An arginine on a loop of the target, a bacterial DUF1488 domain-containing protein, stood out in the modelled site, where it met both an aspartate and a tyrosine of the starting nanobody (VHH).

Target sequence: MALNFPNPSRSFDAARNGVRFTGHDGLFEVSFLVEAAALAKSESGRPDDPGMDTLDADERREAGALSAFDRQRRSVQDVAREAYSNARHASYVLVSSDFR

Starting nanobody: QVQLQESGGGLVQAGGSLRLSCAASGRIRRIDWMGWYRQAPGKEREFVATIYGSGSTEYADSVKGRFTISRDNAKNTVYLQMNSLKPEDTAVYYCAAQDLSGSRVTGNLGKNAYWGQGTQVTVSS

Here is the predicted structure of the unmutated complex.
């Protein structure tokens, strides 16, 4: 069975400073966390999203990470598929070096 | 604290169109996402479409090219334009939304979302 992402939900994990999401291999749910640093590689020089100045520092970090994930979702899913194909686990952490 | 009100459901013939609306009210600091799910009798609730604060959108494969989600930021309202409807689209459609504070809770992958009461869409053949 191929890894699919039928549920686009994601959440910010402040303790791990990353974005959590899930994939599915048939009925099997597979958990992922992508580090904010990994998302940040492609975001260099990008202007802030509108409305960021109304948020406190923690809210900006969260909103920034979630927005970066949303923009890069397809790339992140491709990296997740590669990680899953290399070794079968119930959960994965995707780090900067996993991205090109 | 946040209330969601759907409207626009009804009966339509196959090939027809409907436009659903969902208005959010109450104390909302900032919406992270708003979207639509649907549930047919005897089936699990399934994702249909969502729009994020960034403006990015996502669609279920079964509705891509036929459904369009849009947002009126001034009114905290999202719309689902449903074209080329099929009998398989028959379901109760639920609006869902989550603000940023809900998105911070580890392990709550959308579970702390706010949900509307649902609106029936029936597509006759």
């Amino acid at each position: 069975m191929a890894l699919n992402f039928p549920n686009p939900s994601r959440s910010f994990d402040a303790a791990r400073n990353g974005v959590r999401f899930t994939g599915h291999d048939g009925l099997f749910e597979v958990s992922f966390l992508v580090e904010a640093a990994a998302l940040a590689k492609s975001e260099s020089g990008r202007p802030d999203d509108p409305g960021m100045d109304t948020l406190d520092a923690d809210e900006r970090r969260e909103a920034g990470a979630l927005s970066a994930f949303d923009r890069q979702r397809r790339s992140v899913q491709d990296v997740a598929r590669e990680a899953y194909s290399n070794a079968r686990h119930a959960s994965y952490v995707l780090v900067s070096s996993d991205f090109r | 604290q946040v209330q969601l009100q759907e409207s626009g459901g009804g009966l339509v013939q196959a090939g027809g169109s409907l436009r659903l609306s969902c208005a959010a009210s109450g104390r909302i600091r900032r919406i992270d996402w708003m979207g639509w799910y649907r549930q047919a009798p005897g089936k699990e609730r399934e994702f249909v479409a969502t729009i994020y604060g960034s403006g990015s959108t996502e669609y279920a494969d079964s509705v891509k090219g036929r459904f369009t989600i849009s947002r009126d930021n001034a009114k905290n309202t999202v719309y689902l334009q449903m074209n080329s409807l099929k009998p398989e689209d028959t379901a109760v459609y639920y609006c869902a939304a989550q603000d940023l504070s809900g998105s911070r809770v580890t392990g709550n992958l959308g579970k702390n979302a706010y949900w509307g009461q649902g609106t029936q869409v029936t597509v006759s053949s």

Nothing was measured in a lab: structures were predicted, and each effect was judged by how the modelled interface scored. Numbering runs sequentially along each chain and follows no antibody scheme.

That arginine, Arg10, shared its loop with Pro8 and Ser9. The target's helices added an acidic stretch (Asp58, Glu59, Glu62) and a patch of mixed charge (Asp70, Arg71, Arg73, Arg74). The nanobody faced the site with its three binding loops, CDR1 to CDR3, and part of its framework. In each round, a script applied one or more swaps to the parent, the best design up to that point.

## Round 1: Arg104His

The binder's Arg104, in CDR3, only grazed target Asp58. With histidine there, the design scored below the parent and was dropped. It could not be placed reliably on the target. Losing a positive charge near the acidic stretch may have mattered, though so faint a contact explained little.

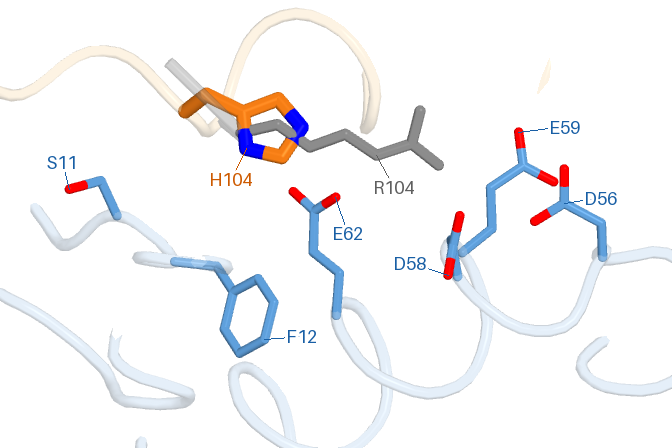
Arg104His is shown with the old side chain in gray, the new one in orange and target residues, including Asp58, Glu59 and Glu62, in blue. These views use one predicted model apiece and draw its polar contacts as dashes; a bond that most other predictions lack is treated as absent in the text.

## Round 2: Ser56Phe

Phenylalanine replaced Ser56 of CDR2, which had brushed target Asp70. The swap scored below the parent and was discarded. No dependable binding pose emerged, perhaps because a large, rigid ring did not fit against this helix.

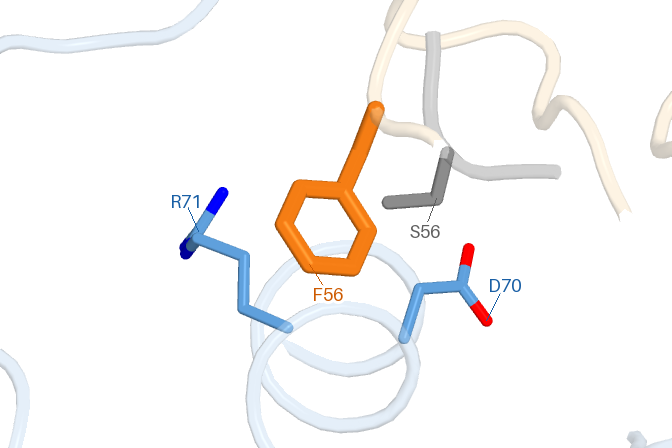
Ser56Phe is shown beside target Asp70 and Arg71.

## Round 3: Glu58Tyr

Glu58 in CDR2 lay against target Pro8 and Arg73 and formed salt bridges with Arg73 and Arg74. The tyrosine variant scored below the parent, which stayed. Its placement was uncertain, but a neutral ring probably could not replace a carboxylate paired with two arginines.

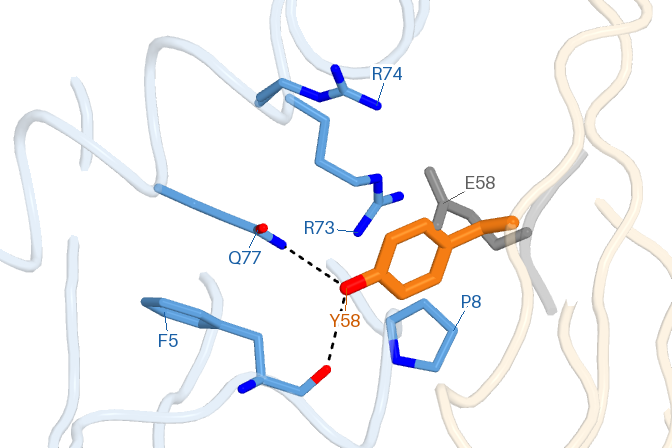
Glu58Tyr appears with target Pro8, Arg73 and Arg74.

## Round 4: Gly53Phe

Gly53 of CDR2, which had no consistent contact with the target, became phenylalanine. This design scored above the parent and took its place. The ring settled against target Gly51 and Met52, while binder Ser54 gained contact with target Ser67. The added side chain likely covered surface that glycine could not reach.

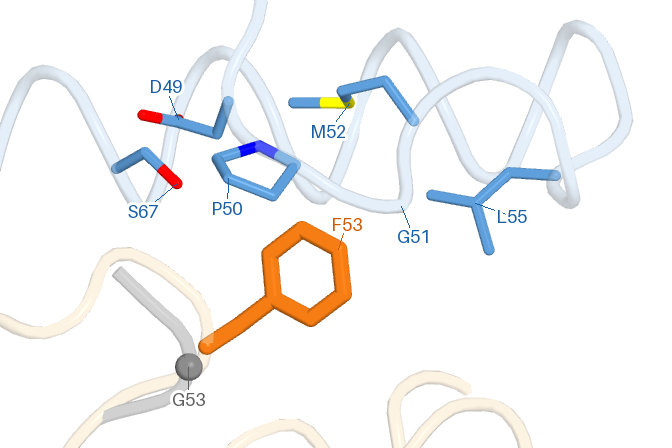
Gly53Phe is shown among target Gly51, Met52, Leu55 and Ser67.

## Round 5: Thr106Gly

In CDR3, Thr106 had no regular partner on the target. Glycine scored about level with the parent and was not adopted. It found no partner either, although the backbone of binder Gly102 gained a hydrogen bond to target Glu62. The threonine side chain seemed to contribute little.

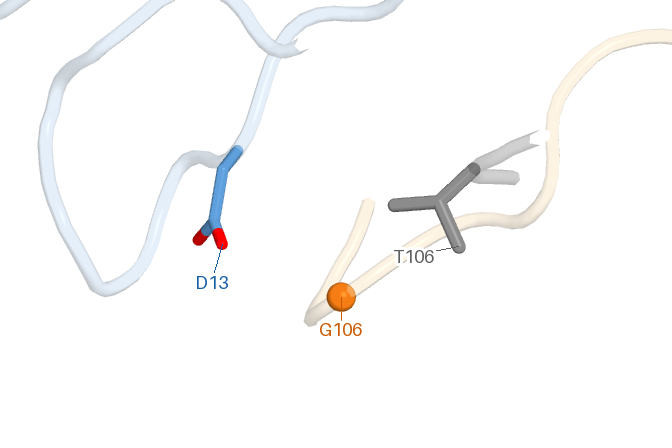
Thr106Gly is shown near target Asp13, with the old binder overlaid on the new pose.

## Round 6: Tyr52Lys

Tyr52 of CDR2 rested against target Arg10, Asp70 and Arg73, and hydrogen-bonded to Arg73 and the backbone of Pro8. Swapped to lysine, it scored far below the parent, and tyrosine stayed. The prediction gave no trustworthy pose. Lysine lacked the ring and hydroxyl, and its charge may also have been repelled by the target's arginines.

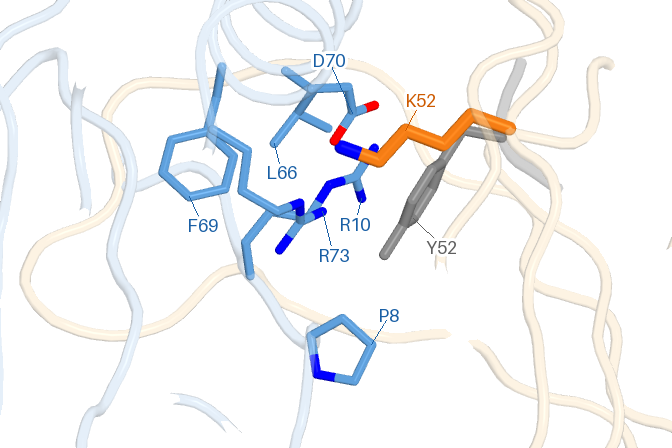
Tyr52Lys is overlaid on the parent's pose, with target Pro8, Arg10, Asp70 and Arg73.

## Round 7: Trp33Leu

Leucine replaced Trp33, a CDR1 residue in marginal contact with target Arg10. The result scored below the parent and was set aside. Leucine touched that arginine just as lightly, so the contacts did not explain the drop. The tryptophan may have helped support the binder's own loops.

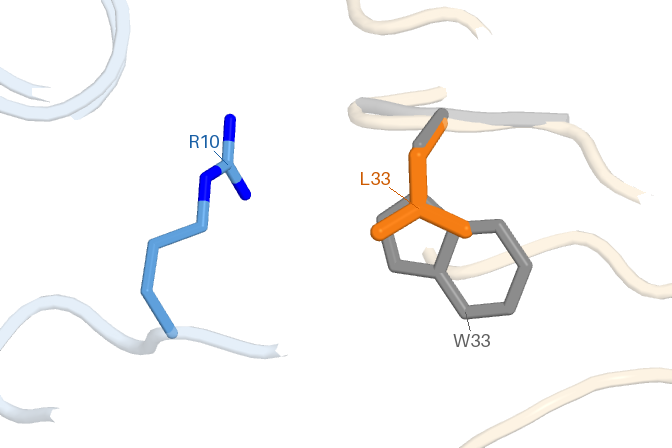
Trp33Leu is shown next to target Arg10.

## Round 8: Tyr52Glu

Binder Tyr52, nestled among target Pro8, Arg10, Asp70 and Arg73, was changed to glutamate. The design scored far below the parent and was not kept. Its position on the target was unresolved. A charge complementary to the arginines was apparently no substitute for the tyrosine's flat ring and hydrogen bonds.

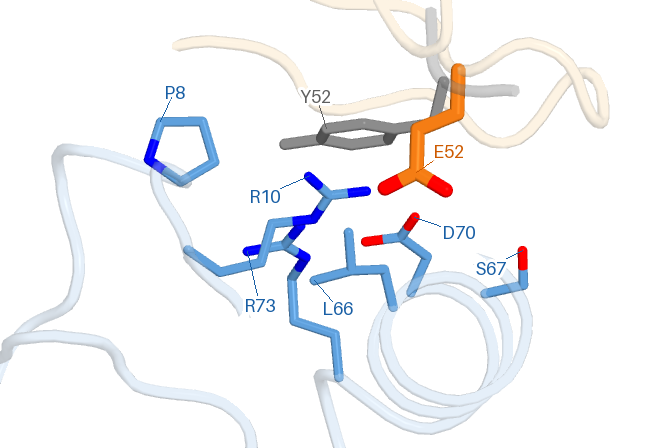
Tyr52Glu is laid onto the parent's pose among target Pro8, Arg10, Asp70 and Arg73.

## Round 9: Arg30Asn, Ser56Asn and Leu100Lys

In the parent, Arg30 of CDR1 formed a salt bridge with target Glu59, Ser56 of CDR2 skimmed target Asp70 and Arg71, and Leu100 of CDR3 leaned on target Leu55, Glu62 and Ala63. Together the swaps scored far below the parent, and none was retained. No convincing complex was predicted. Removing the salt bridge or putting a charge on a partly nonpolar patch could each have hurt, but the effects could not be separated.

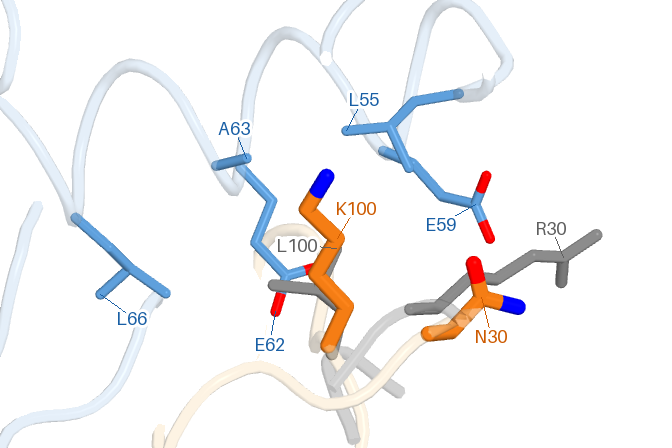
Leu100Lys and Arg30Asn are overlaid on the parent's pose, near target Leu55, Glu59, Glu62 and Ala63.

## Round 10: Ser56Asp

Aspartate took the place of binder Ser56, at the fringe of target Asp70 and Arg71. It scored on a par with the parent, so serine remained. The aspartate packed against both residues, and binder Gly102 made a backbone hydrogen bond to target Glu62. Attraction to the target's Arg71 may have been offset by repulsion from its Asp70.

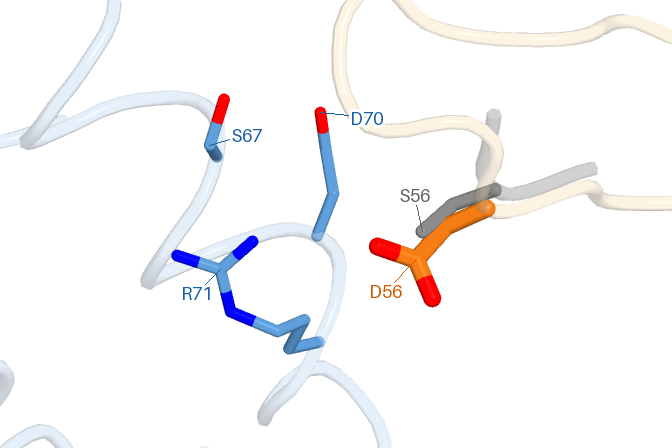
Ser56Asp appears beside target Ser67, Asp70 and Arg71.

## Round 11: Ser103Ala

Ser103 in CDR3 hydrogen-bonded to target Glu62. Alanine scored about the same, and the parent stood. The new residue had no lasting contact, but the backbone of binder Gly102 bonded to the same glutamate, possibly making up for the lost hydroxyl.

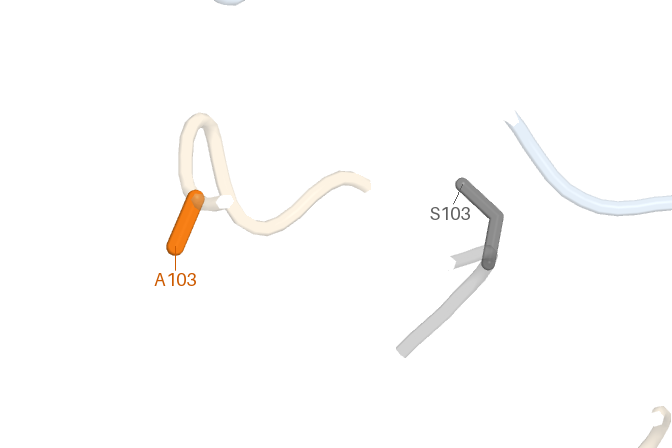
Ser103Ala is shown with the old binder laid onto the new pose and no target residue close enough to draw.

## Round 12: Arg104Lys

Arg104 of CDR3, which made no steady contact in this parent, became lysine. The two designs scored roughly alike, and arginine was retained. Lysine also stayed clear of the target. Keeping the positive charge might explain why it was tolerated where histidine was not, though those swaps were made on different parents.

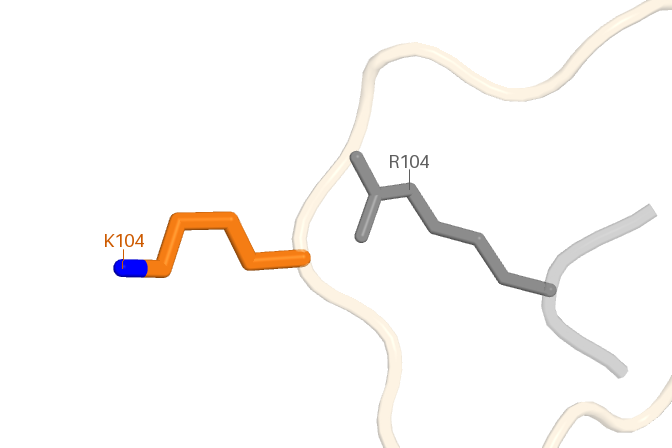
Arg104Lys is shown with the old binder overlaid on the new pose and no target residue within drawing range.

## Round 13: Tyr52Asp

This swap put aspartate at binder Tyr52, whose side chain spanned the target's loop (Pro8, Arg10) and helix (Asp70, Arg73). It scored far below the parent and was discarded. Again there was no reliable pose. With lysine, glutamate and aspartate all faring similarly, loss of the tyrosine itself was the likeliest common cause.

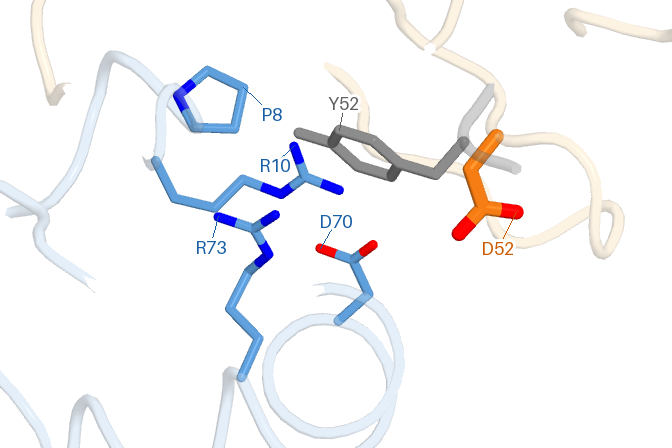
Tyr52Asp is superimposed on the parent's pose, with target Pro8, Arg10, Asp70 and Arg73.

## Round 14: Asp32Ile, Ser56Asn and Ser103Val

Asp32 of CDR1 held a salt bridge with target Arg10. Binder Ser56 lightly touched target Asp70 and Arg71, and binder Ser103 hydrogen-bonded to target Glu62. The combination scored far below the parent and went no further. It could not be positioned with confidence. The lost salt bridge was a plausible cause, since both serine positions had tolerated other swaps, but Asp32Ile was never tested alone.

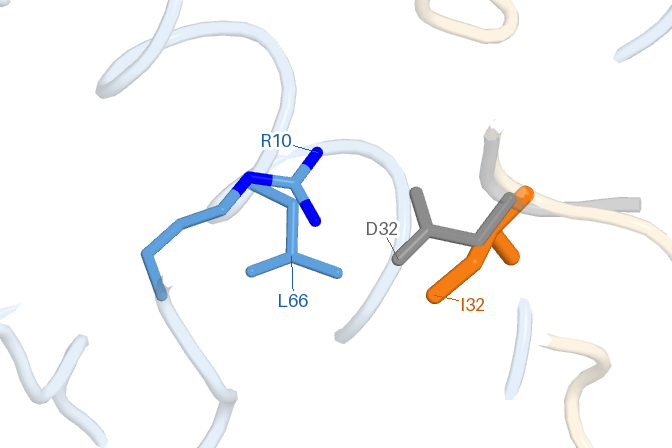
Asp32Ile is laid onto the parent's pose beside target Arg10 and Leu66.

## Round 15: Ser56Ile

Binder Ser56, still only just reaching target Asp70 and Arg71, was swapped for isoleucine. The design scored far above the parent and became the new one. Isoleucine packed against both residues, while binder Ser54 lost contact with target Ser67 and binder Glu58 lost its salt bridge to target Arg74.

Charged side chains have nonpolar stems that can serve as a packing surface. Isoleucine probably covered these without the charge of aspartate or the bulk of phenylalanine, which had been tried on an earlier parent.

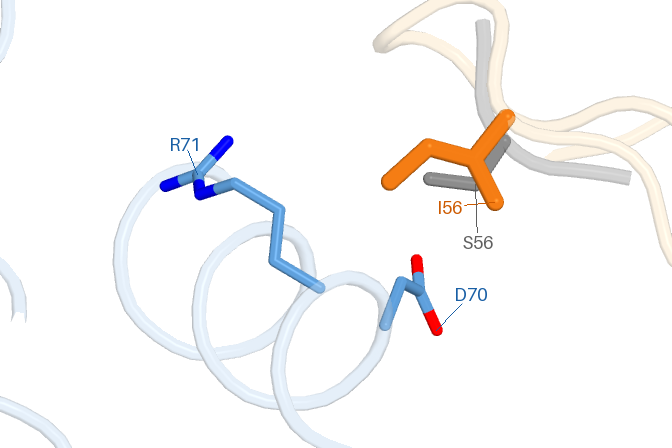
Ser56Ile is shown with target Asp70 and Arg71.

## Round 16: Phe53Leu, Leu100Ala and Thr106Ile

Phe53 of CDR2 now lay on target Gly51, Met52 and Leu55. In CDR3, Leu100 pressed against target Leu55, Glu62 and Ala63, and Thr106 grazed target Ser11. The variant scored far below the parent, and all three swaps were dropped. Its pose was unreliable. Shrinking two hydrophobic side chains around target Leu55 may have undone the packing there, although no single swap could be blamed.

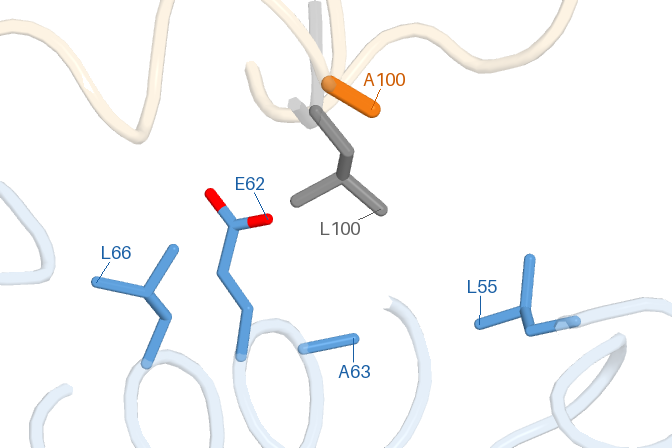
Leu100Ala is shown near target Leu55, Glu62, Ala63 and Leu66.

## Round 17: Asp99Glu, Gly110Leu and Lys111Glu

All three swaps fell in CDR3, where Asp99 and Lys111 had no stable target contact and Gly110 brushed target Ser9. The set scored above the parent and was carried forward. Binder Leu110 packed against target Ser9, while neither new glutamate engaged the target.

Elsewhere, binder Glu58 regained its salt bridge with target Arg74, and binder Ser101 and the Gly102 backbone gained hydrogen bonds to target Glu62. The added packing or a shift in the loop could have helped, but the gain belonged to the set as a whole.

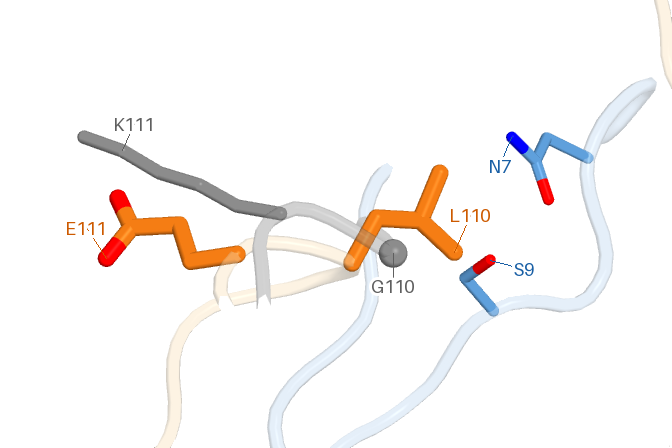
Gly110Leu and Lys111Glu appear with target Asn7 and Ser9.

## Round 18: Thr106Gly

In this parent, Thr106 of CDR3 made glancing contact with target Phe12 and Asp13. Glycine scored about even with it and was not taken up. Only a faint touch on target Phe12 remained, suggesting once more that this side chain mattered little.

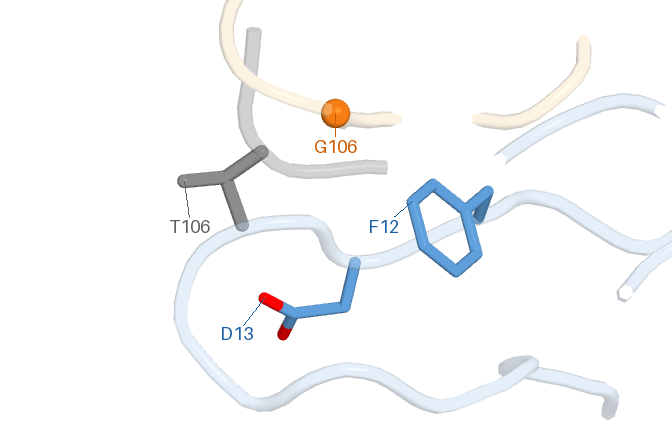
Thr106Gly is shown beside target Phe12 and Asp13.

## The best design

The best design came from round 17 and scored far above the start, with a confidently predicted interface. It carried Gly53Phe, Ser56Ile, Asp99Glu, Gly110Leu and Lys111Glu.

Final nanobody: QVQLQESGGGLVQAGGSLRLSCAASGRIRRIDWMGWYRQAPGKEREFVATIYFSGITEYADSVKGRFTISRDNAKNTVYLQMNSLKPEDTAVYYCAAQELSGSRVTGNLLENAYWGQGTQVTVSS

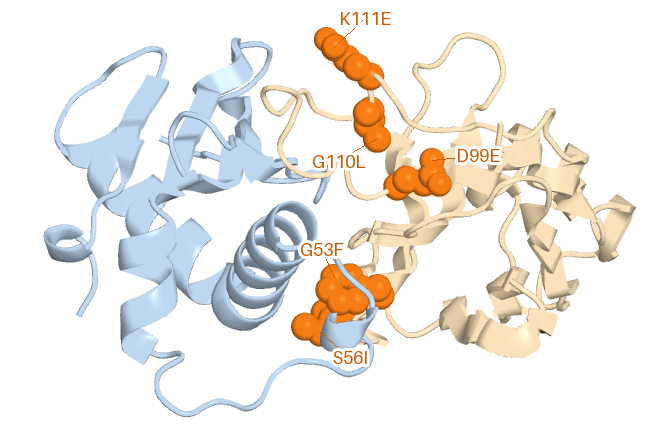
The whole final complex is shown with the target in pale blue, the binder in pale orange and the side chains that differ from the start as orange spheres.

## What the predictions favored

The clearest preferences lay in CDR2. The predictions favored tyrosine at binder position 52, reaching from target Pro8 and Arg10 to Asp70 and Arg73, and glutamate at 58, facing target Arg73 and Arg74. They strongly favored isoleucine, a medium-sized branched hydrophobe, at 56 against target Asp70 and Arg71. Phenylalanine at 53 helped when introduced, though its packing near target Met52 was not among the final model's steady contacts.

In CDR1, tryptophan was preferred to leucine at 33. Contacts and combined swaps gave weaker support for an acid at binder position 32 opposite target Arg10, arginine at 30 opposite target Glu59, and leucines at 100 and 110 against target Leu55 and Ser9, respectively. Binder positions 103, 104 and 106 tolerated alanine, lysine and glycine, in that order, and an extra backbone hydrogen bond to target Glu62 did not reliably mark a better design.

The predictions argued against lysine or an acid at binder position 52, aromatic rings at 56 or 58, and histidine at 104, and more tentatively against trimming the hydrophobes at 53 and 100. Overall, they favored keeping the tyrosine and the salt bridges while adding well-fitted nonpolar side chains where a glycine or serine had scarcely reached the target.